# Reshaping a nanobody against a Propionivibrio DUF3293 protein

The starting design was a 119-residue nanobody (VHH), modelled against a DUF3293 domain-containing protein from Propionivibrio. The target sequence may represent a single domain of that protein.

Target: MKTNVLDASFRATSYQVETSDGVFRLRIGEMHPEFDNFLRRLELSCWGVITAYNPGRVLREEDNAERQIRLLERIEELGWPHFPACNIADDDLWPVEPGYLLLQVREMAVCHLAAEFDQSACVCGDTGAAPRLVWI

Starting nanobody: QVKLQESGGGLVQPGGSLRLSCASSVPISSLDGVGWYRQAPGKQRELVAGIWKISGIRYADSVKGRFTISRDDAKNTVFLQMNSLTTEDTAVYYCNANKFEDDDILQYWGQGTQVTVSS

This is the structural model for those sequences.
Amino acid sequence: MKTNVLDASFRATSYQVETSDGVFRLRIGEMHPEFDNFLRRLELSCWGVITAYNPGRVLREEDNAERQIRLLERIEELGWPHFPACNIADDDLWPVEPGYLLLQVREMAVCHLAAEFDQSACVCGDTGAAPRLVWI
Amino acid sequence: QVKLQESGGGLVQPGGSLRLSCASSVPISSLDGVGWYRQAPGKQRELVAGIWKISGIRYADSVKGRFTISRDDAKNTVFLQMNSLTTEDTAVYYCNANKFEDDDILQYWGQGTQVTVSS
Repeated sequence: MKTNVLDASFRATSYQVETSDGVFRLRIGEMHPEFDNFLRRLELSCWGVITAYNPGRVLREEDNAERQIRLLERIEELGWPHFPACNIADDDLWPVEPGYLLLQVREMAVCHLAAEFDQSACVCGDTGAAPRLVWI
Repeated sequence: QVKLQESGGGLVQPGGSLRLSCASSVPISSLDGVGWYRQAPGKQRELVAGIWKISGIRYADSVKGRFTISRDDAKNTVFLQMNSLTTEDTAVYYCNANKFEDDDILQYWGQGTQVTVSS
């Protein structure tokens, strides 16, 4: 469920992606020229960032780790190219959430996978545009 | 349409080795990913090793250091070298390919080849 507080929290977060061209920190609504160059060099048109951590509430680390294992298994079953990622909130009190950068996966497919893990939103993008927040 | 044909499975003792081959009806270079999955009785199919054009090579944690995926573009063949086999590796092994098409990722599967590790 979208709320003003939850929306602000997702926007007050850096989405760090750890690619073969280096580490990029992405922000919703802000172009990242070096990440855009990475996408163009590989001739990619779309991407998403997804996590299985803390579905609407903070879970124990053991439960989050199990969910993240299942997320990776699903990504592998789908055959989707991926790199490690993590969500780093501006608020130092919120725990860092590991995740995955999904490459050449359309917004609808990213959102369907995020919904399987009870996530409220995910971050998606198209080459040439700033990252956007997508509510599920 | 991509057709995949596995070979090289069989019965082997623990500690032994096998090499699986997967022939592709199209050039491997035209595919966005190739890999090997396996399914043991009563379990879900799981990735063993894959080569993605854009994200590189990945191995399941359970096979790292023992298995090696490779490809021969001239022969349109993907290989899985399996060393130090244990009974936990017993499964049907499936060749897989994926290809980007109209903003979808399409997957293609072989018929599978049985690998049985028993003393």

Nothing was tested at the bench: all structures and all effects on binding were computed. Residues are numbered sequentially along each chain, not by an antibody numbering scheme.

The nanobody sat across a stretch of the target that runs from a helix (Glu76 to Leu78), through a loop (Gly79 to Pro81) and into a strand (His82 and Phe83). Its framework residues Tyr37 and Leu47 met the target's Glu76. In CDR2, Trp52 covered the loop and hydrogen-bonded to the Gly79 backbone, Ile54 reached a hydrophobic patch, and Arg58 formed a salt bridge with Glu76. CDR3 extended over the target's Trp80, Pro81, Gln104 and Arg106.

Each round made one swap in the nanobody and compared it with the template, meaning the best design up to that point.

## Round 1: p.Gln107Arg

The binder's Gln107, in CDR3, hydrogen-bonded to the backbone of the target's Glu77 and rested against Leu78. The p.Gln107Arg swap appeared to have no real effect on predicted binding, so the template stayed.

Arginine kept those contacts and added a hydrogen bond to the Leu78 backbone, while the binder's Asp103 lost its backbone bond to the target's Arg106. Both glutamine and arginine are long hydrogen-bond donors, which may explain why either suited the exposed carbonyls at this helix end.

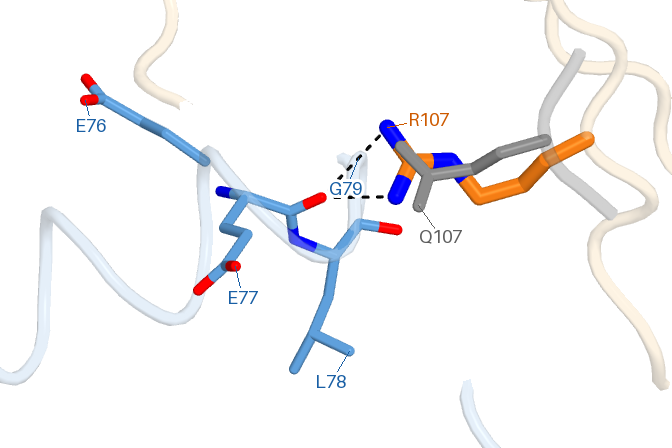
The p.Gln107Arg swap beside target residues Glu76 to Gly79, with the old side chain in gray, the new one in orange and the target in blue. Dashes in these pictures mark polar contacts in a single prediction; the text counts only contacts that most of the models share.

## Round 2: p.Gln107Ser

The same glutamine, with its contacts to the target's Glu77 and Leu78, was next shortened to serine. Relative to the template, p.Gln107Ser was predicted to bind far worse, and it was dropped.

The variant could not be placed reliably on the target. Serine can donate a hydrogen bond but probably lacked the reach of glutamine or arginine.

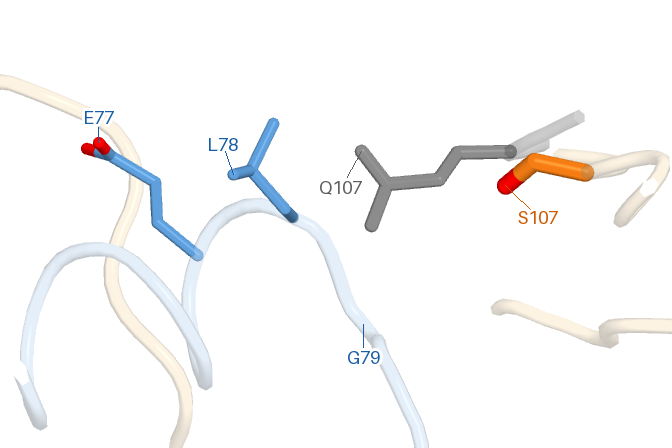
The p.Gln107Ser swap near target residues Glu77, Leu78 and Gly79.

## Round 3: p.Ile54Phe

Ile54 in CDR2 nestled among the target's Leu44, Pro81 and Leu103. The p.Ile54Phe variant was expected to bind much less avidly than the template and was set aside.

No dependable binding arrangement emerged. Phenylalanine is hydrophobic too, so the likely problem was fitting a broad, rigid ring where a compact side chain had been.

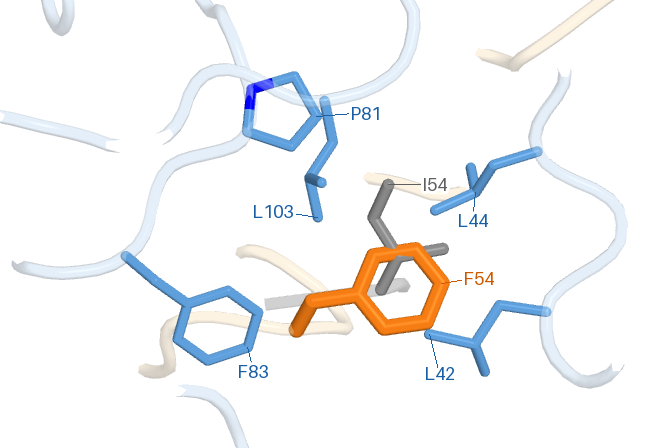
The p.Ile54Phe swap among target residues Leu42, Leu44, Pro81, Phe83 and Leu103.

## Round 4: p.Ser55Ile

The neighbouring CDR2 residue, Ser55, lay against the target's Phe83. The p.Ser55Ile swap appeared to improve predicted binding, and this variant became the template.

Isoleucine touched Pro81 as well as Phe83. Replacing a small polar group with hydrocarbon plausibly covered these nonpolar rings better. The gain came even though the binder's Arg58 lost its salt bridge to Glu76 and Trp52 no longer rested on Gly79.

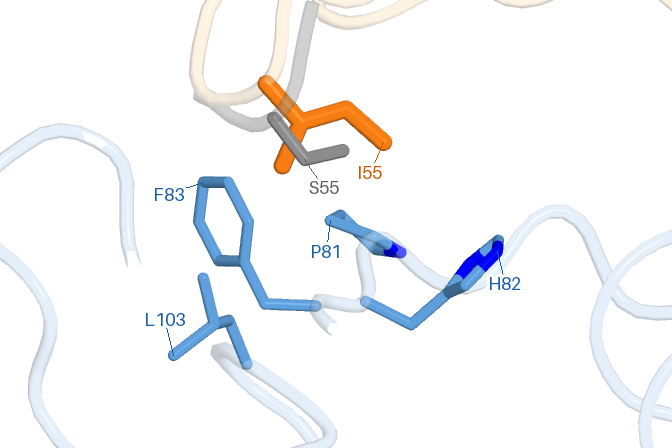
The p.Ser55Ile swap beside target residues Pro81, His82, Phe83 and Leu103.

## Round 5: p.Asn98His

Asn98 in CDR3 only grazed the target's Gly79. Relative to the new template, p.Asn98His was predicted to bind worse and was not kept.

Histidine settled against Gly79 without hydrogen-bonding to it. Meanwhile the binder's Trp52 lost its bond to that backbone, and Gln107 slipped off the target's Leu78. The ring may have disturbed its neighbours without supplying a polar contact in return.

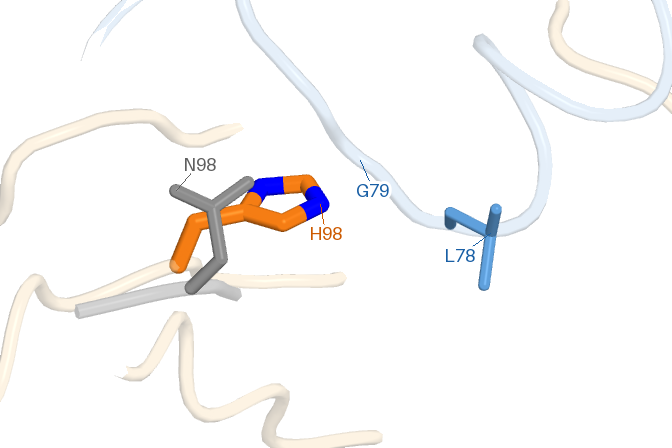
The p.Asn98His swap near target residues Leu78 and Gly79.

## Round 6: p.Arg58Ser

With its salt bridge gone, Arg58 in CDR2 merely brushed the target's His82 and Phe83. The p.Arg58Ser variant was expected to bind far less avidly than the template and was discarded.

Serine made no lasting contact, and the binder again lost the Trp52 bond to Gly79 and the Gln107 contact with Leu78. Arginine's faint contacts hardly explained so large a drop. Its length, or its positive charge in the vicinity of the target's Glu76, may have mattered.

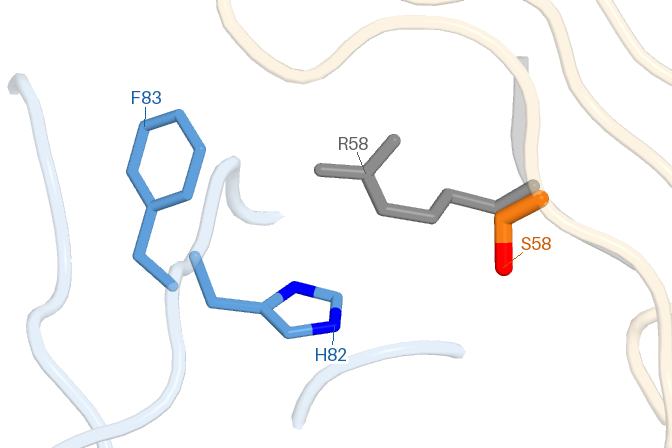
The p.Arg58Ser swap near target residues His82 and Phe83.

## Round 7: p.Asn98Ser

The binder's Asn98, at the fringe of the target's Gly79, was replaced with a smaller polar residue. The p.Asn98Ser swap appeared to impair predicted binding, leaving the template unchanged.

Serine did not hold on to the target. The binder's Asp102 and Asp103 found new contacts at Ser45 and Cys46, respectively, but Trp52 lost its bond to Gly79 and Gln107 let go of Glu77 and Leu78. Serine was probably too short to offer the Gly79 backbone a replacement partner.

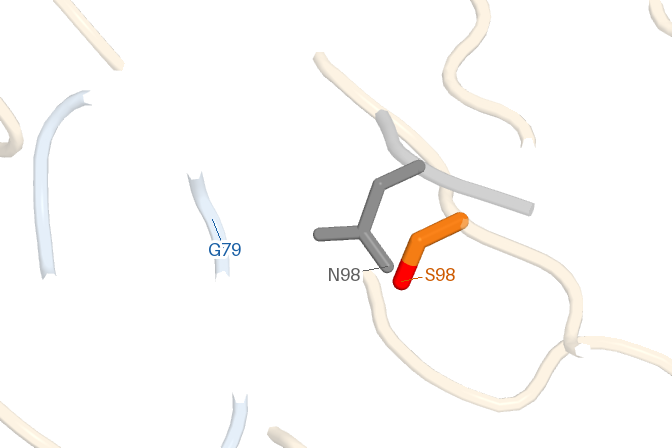
The p.Asn98Ser swap near the target's Gly79.

## Round 8: p.Arg58Lys

Arg58, lightly touching the target's His82 and Phe83, was exchanged for another basic residue. Relative to the template, p.Arg58Lys was predicted to bind about the same, so arginine stayed.

Lysine lay against His82. Together with the serine result, this suggested that a long, positive side chain mattered more than arginine's particular guanidinium group.

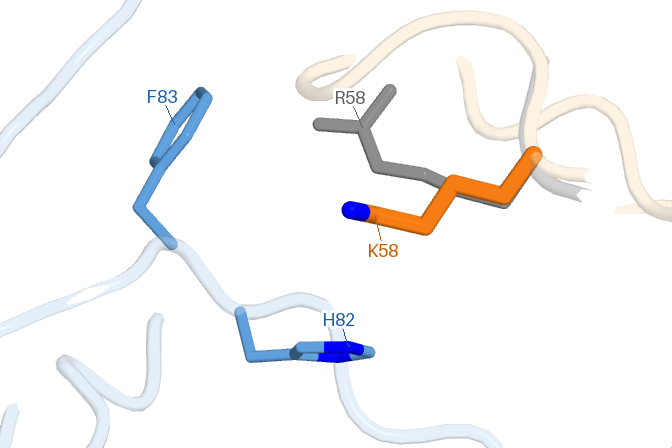
The p.Arg58Lys swap beside target residues His82 and Phe83.

## Round 9: p.Ile54Met

The binder's Ile54 still sat among the target's Leu44, Pro81 and Leu103. The p.Ile54Met variant was expected to bind much less avidly than the template and went no further.

Its position on the target was uncertain. Methionine is similar to isoleucine in volume but unbranched and flexible, so avoiding a bulky ring was apparently not enough to fit this patch.

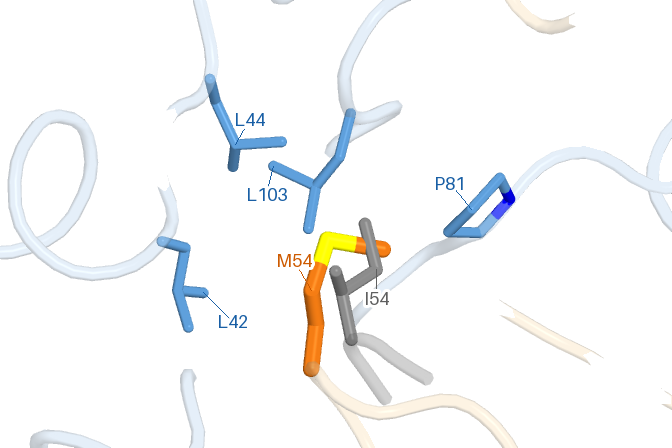
The p.Ile54Met swap among target residues Leu42, Leu44, Pro81 and Leu103.

## Round 10: p.Asp103Leu

In the template, Asp103 of CDR3 hydrogen-bonded to the target's Ser45, leaned on Arg106 and bonded to it through the backbone. The p.Asp103Leu swap appeared to leave predicted binding essentially unchanged and was not adopted.

Leucine kept only a glancing contact with Arg106. The aspartate's hydrogen bonds therefore seemed to contribute little overall, as often happens where water can satisfy the same groups.

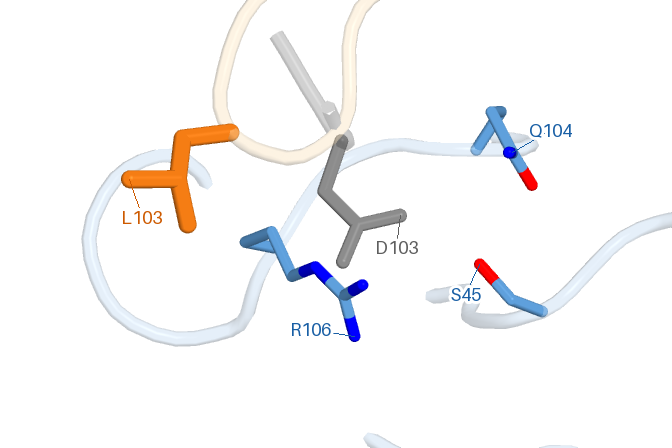
The p.Asp103Leu swap near target residues Ser45, Gln104 and Arg106.

## Round 11: p.Phe100Leu

Phe100 in CDR3 lay against the target's Pro81 and Gln104. Relative to the template, p.Phe100Leu was predicted to bind far worse, and phenylalanine was retained.

Leucine touched the same residues, but its surroundings shifted. The binder's Ile54 left the target's Pro81 and Leu103 for Phe83, and Trp52 lost its bond to Gly79. New backbone bonds from the binder's Glu101 and Asp102 did not compensate. The flat aromatic ring may have both covered the proline and helped hold CDR2 in place.

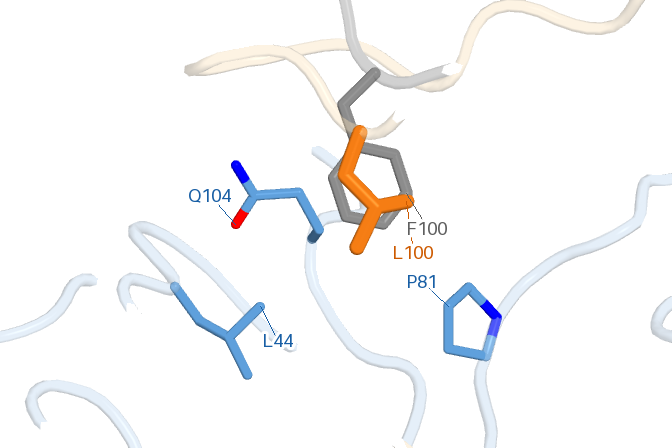
The p.Phe100Leu swap beside target residues Leu44, Pro81 and Gln104.

## Round 12: p.Arg58Asp

This swap reversed the charge of the binder's Arg58, which skimmed the target's His82 and Phe83. The p.Arg58Asp variant was expected to bind far less avidly than the template and was dropped.

No trustworthy complex was obtained. Aspartate might have been repelled by the target's Glu76, although neutral serine had also fared badly. Both lacked the length and positive charge shared by arginine and lysine.

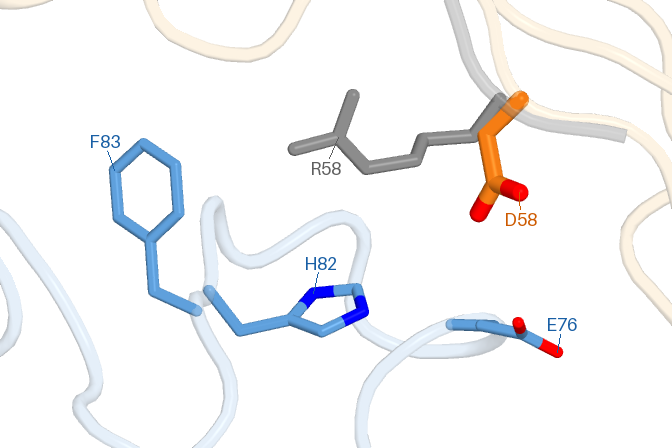
The p.Arg58Asp swap near target residues Glu76, His82 and Phe83.

## Round 13: p.Phe100Lys

The binder's Phe100, resting on the target's Pro81 and Gln104, was changed to lysine. The p.Phe100Lys swap appeared to impair predicted binding severely, and the template stood.

The variant had no well-defined placement. Like leucine, lysine lacks an aromatic face, and it may have paid a further penalty for bringing a charge to a largely nonpolar spot.

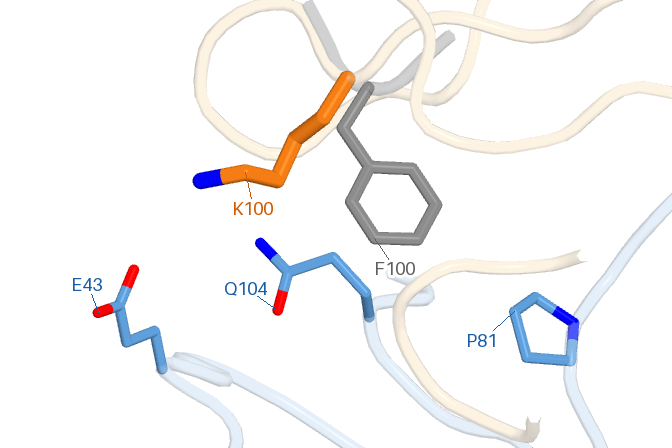
The p.Phe100Lys swap near target residues Glu43, Pro81 and Gln104.

## Round 14: p.Asp103Tyr

The binder's Asp103, which engaged the target's Ser45 and Arg106, was replaced with a large aromatic residue. Relative to the template, p.Asp103Tyr was predicted to bind about equally well and was not carried forward.

Tyrosine spread over Ser45, Cys46 and Arg106. The binder's Glu101 gained a backbone bond to the target's Gln104, while Gln107 lost its hold on Glu77 and Leu78. With acidic, aliphatic and aromatic residues all comparable, position 103 looked permissive.

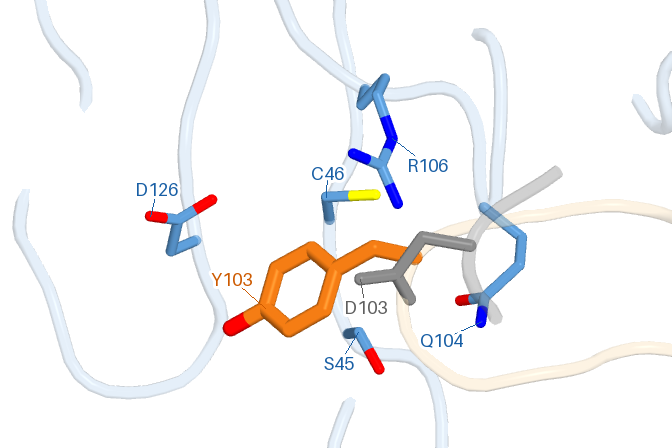
The p.Asp103Tyr swap among target residues Ser45, Cys46, Gln104, Arg106 and Asp126.

## Round 15: p.Asn98Gln

The binder's Asn98, scarcely in contact with the target's Gly79, was lengthened by one methylene group. The p.Asn98Gln variant was expected to bind more avidly than the template and took its place, with Ile55 retained.

Glutamine hydrogen-bonded to the Gly79 backbone, and the binder's Asp102 gained a backbone bond to the target's Ser45. Trp52 lost its bond to Gly79, and Gln107 lost its contacts with Glu77 and Leu78. Similar losses had accompanied histidine and serine, but only glutamine bonded to Gly79 itself. Its extra reach probably made the difference.

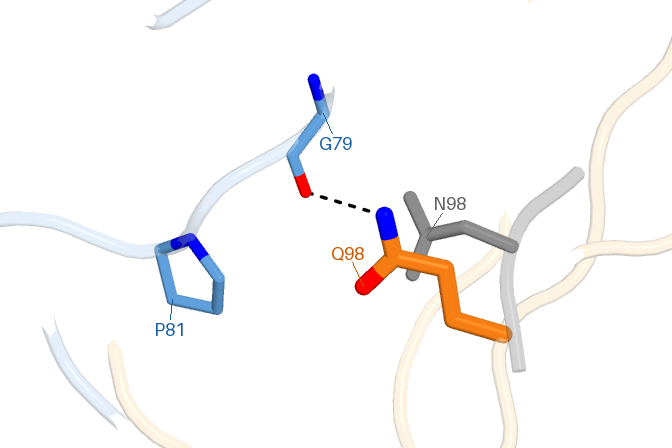
The p.Asn98Gln swap beside target residues Gly79 and Pro81.

## Round 16: p.Asp32Asn

Asp32 in CDR1 had no persistent contact with the target. The p.Asp32Asn swap appeared to impair predicted binding relative to the new template and was left out.

Asparagine made no lasting contact either. Elsewhere, the binder's Ile54 traded the target's Leu103 for Phe83, Ile55 reached His82, and Asp104 formed a salt bridge with Arg106. These shifts did not clearly explain the decline, though an indirect effect on loop shape was possible.

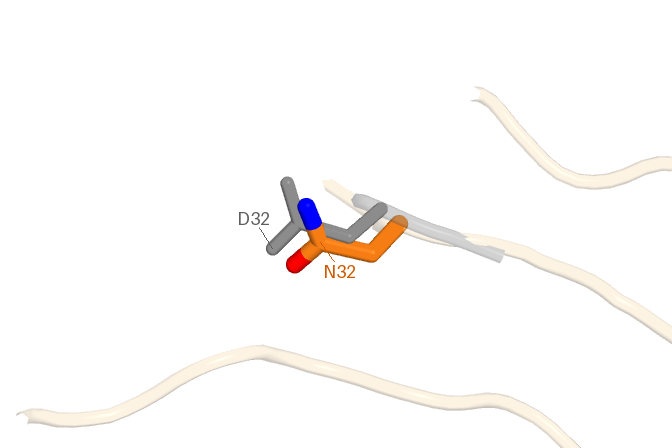
The p.Asp32Asn swap, with no target residue close enough to be drawn.

## Round 17: p.Ile54Leu

By now the binder's Ile54 touched the target's Leu42 as well as Leu44, Pro81 and Leu103. Relative to the template, p.Ile54Leu was predicted to bind far worse, so isoleucine stayed.

Even this isomer could not be docked with confidence. Isoleucine branches at the beta carbon, next to the backbone, unlike leucine, methionine or phenylalanine. That shape probably suited the patch or steadied the CDR2 loop.

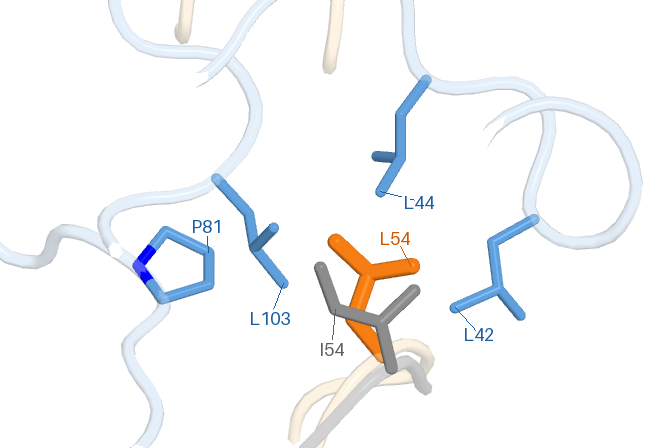
The p.Ile54Leu swap among target residues Leu42, Leu44, Pro81 and Leu103.

## Round 18: p.Lys99Arg

Lys99 in CDR3 did not consistently touch the target. The p.Lys99Arg variant was expected to bind about as well as the template, which was kept.

Arginine also stayed clear of the target. A swap that preserved charge outside the contact surface presumably had little to alter.

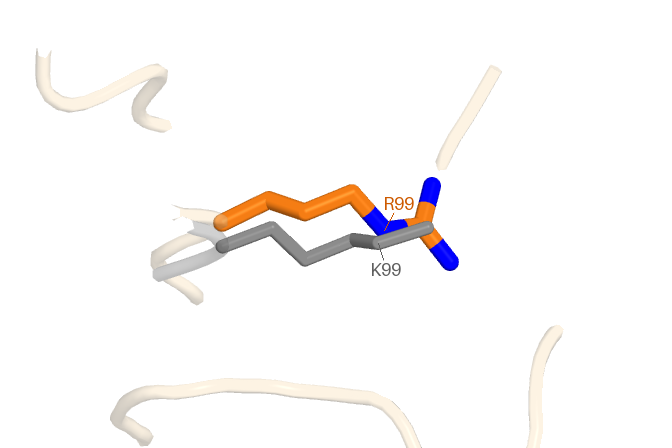
The p.Lys99Arg swap, with no target residue near enough to be shown.

## The final design and what the target wants

The best design was the round 15 template, carrying p.Ser55Ile and p.Asn98Gln. It was predicted to bind far better than the starting nanobody, and its interface was modelled with confidence.

Final nanobody: QVKLQESGGGLVQPGGSLRLSCASSVPISSLDGVGWYRQAPGKQRELVAGIWKIIGIRYADSVKGRFTISRDDAKNTVFLQMNSLTTEDTAVYYCNAQKFEDDDILQYWGQGTQVTVSS

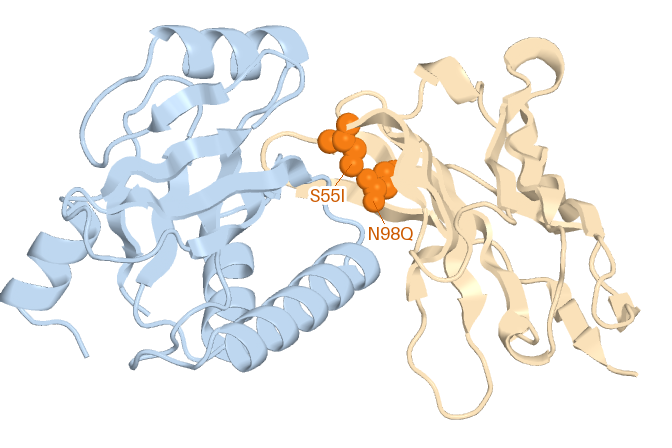
The whole final complex, with the target in pale blue, the nanobody in pale orange and the side chains that differ from the start as orange spheres.

The predictions favored a closely fitted hydrophobic cover around the target's Pro81. On the binder, that meant isoleucine at 54 against Leu42, Leu44, Pro81 and Leu103, isoleucine at 55 against Pro81 and Phe83, and aromatic phenylalanine at 100 against Leu44, Pro81 and Gln104. Trp52 and Ile105 completed the cover, while framework residues Tyr37, Gln44 and Leu47 met the target's helix, although none of these was varied.

Around that core, the predictions favored long side chains: glutamine at binder position 98 to reach the Gly79 backbone, glutamine or arginine at 107 for the helix end, and arginine or lysine at 58. Position 103 tolerated varied chemistry, and 99 accepted either basic residue.

The swaps to avoid, on these predictions, were other hydrophobic shapes at 54, loss of the ring at 100, short side chains at 58, 98 or 107, histidine at 98, and asparagine in place of Asp32.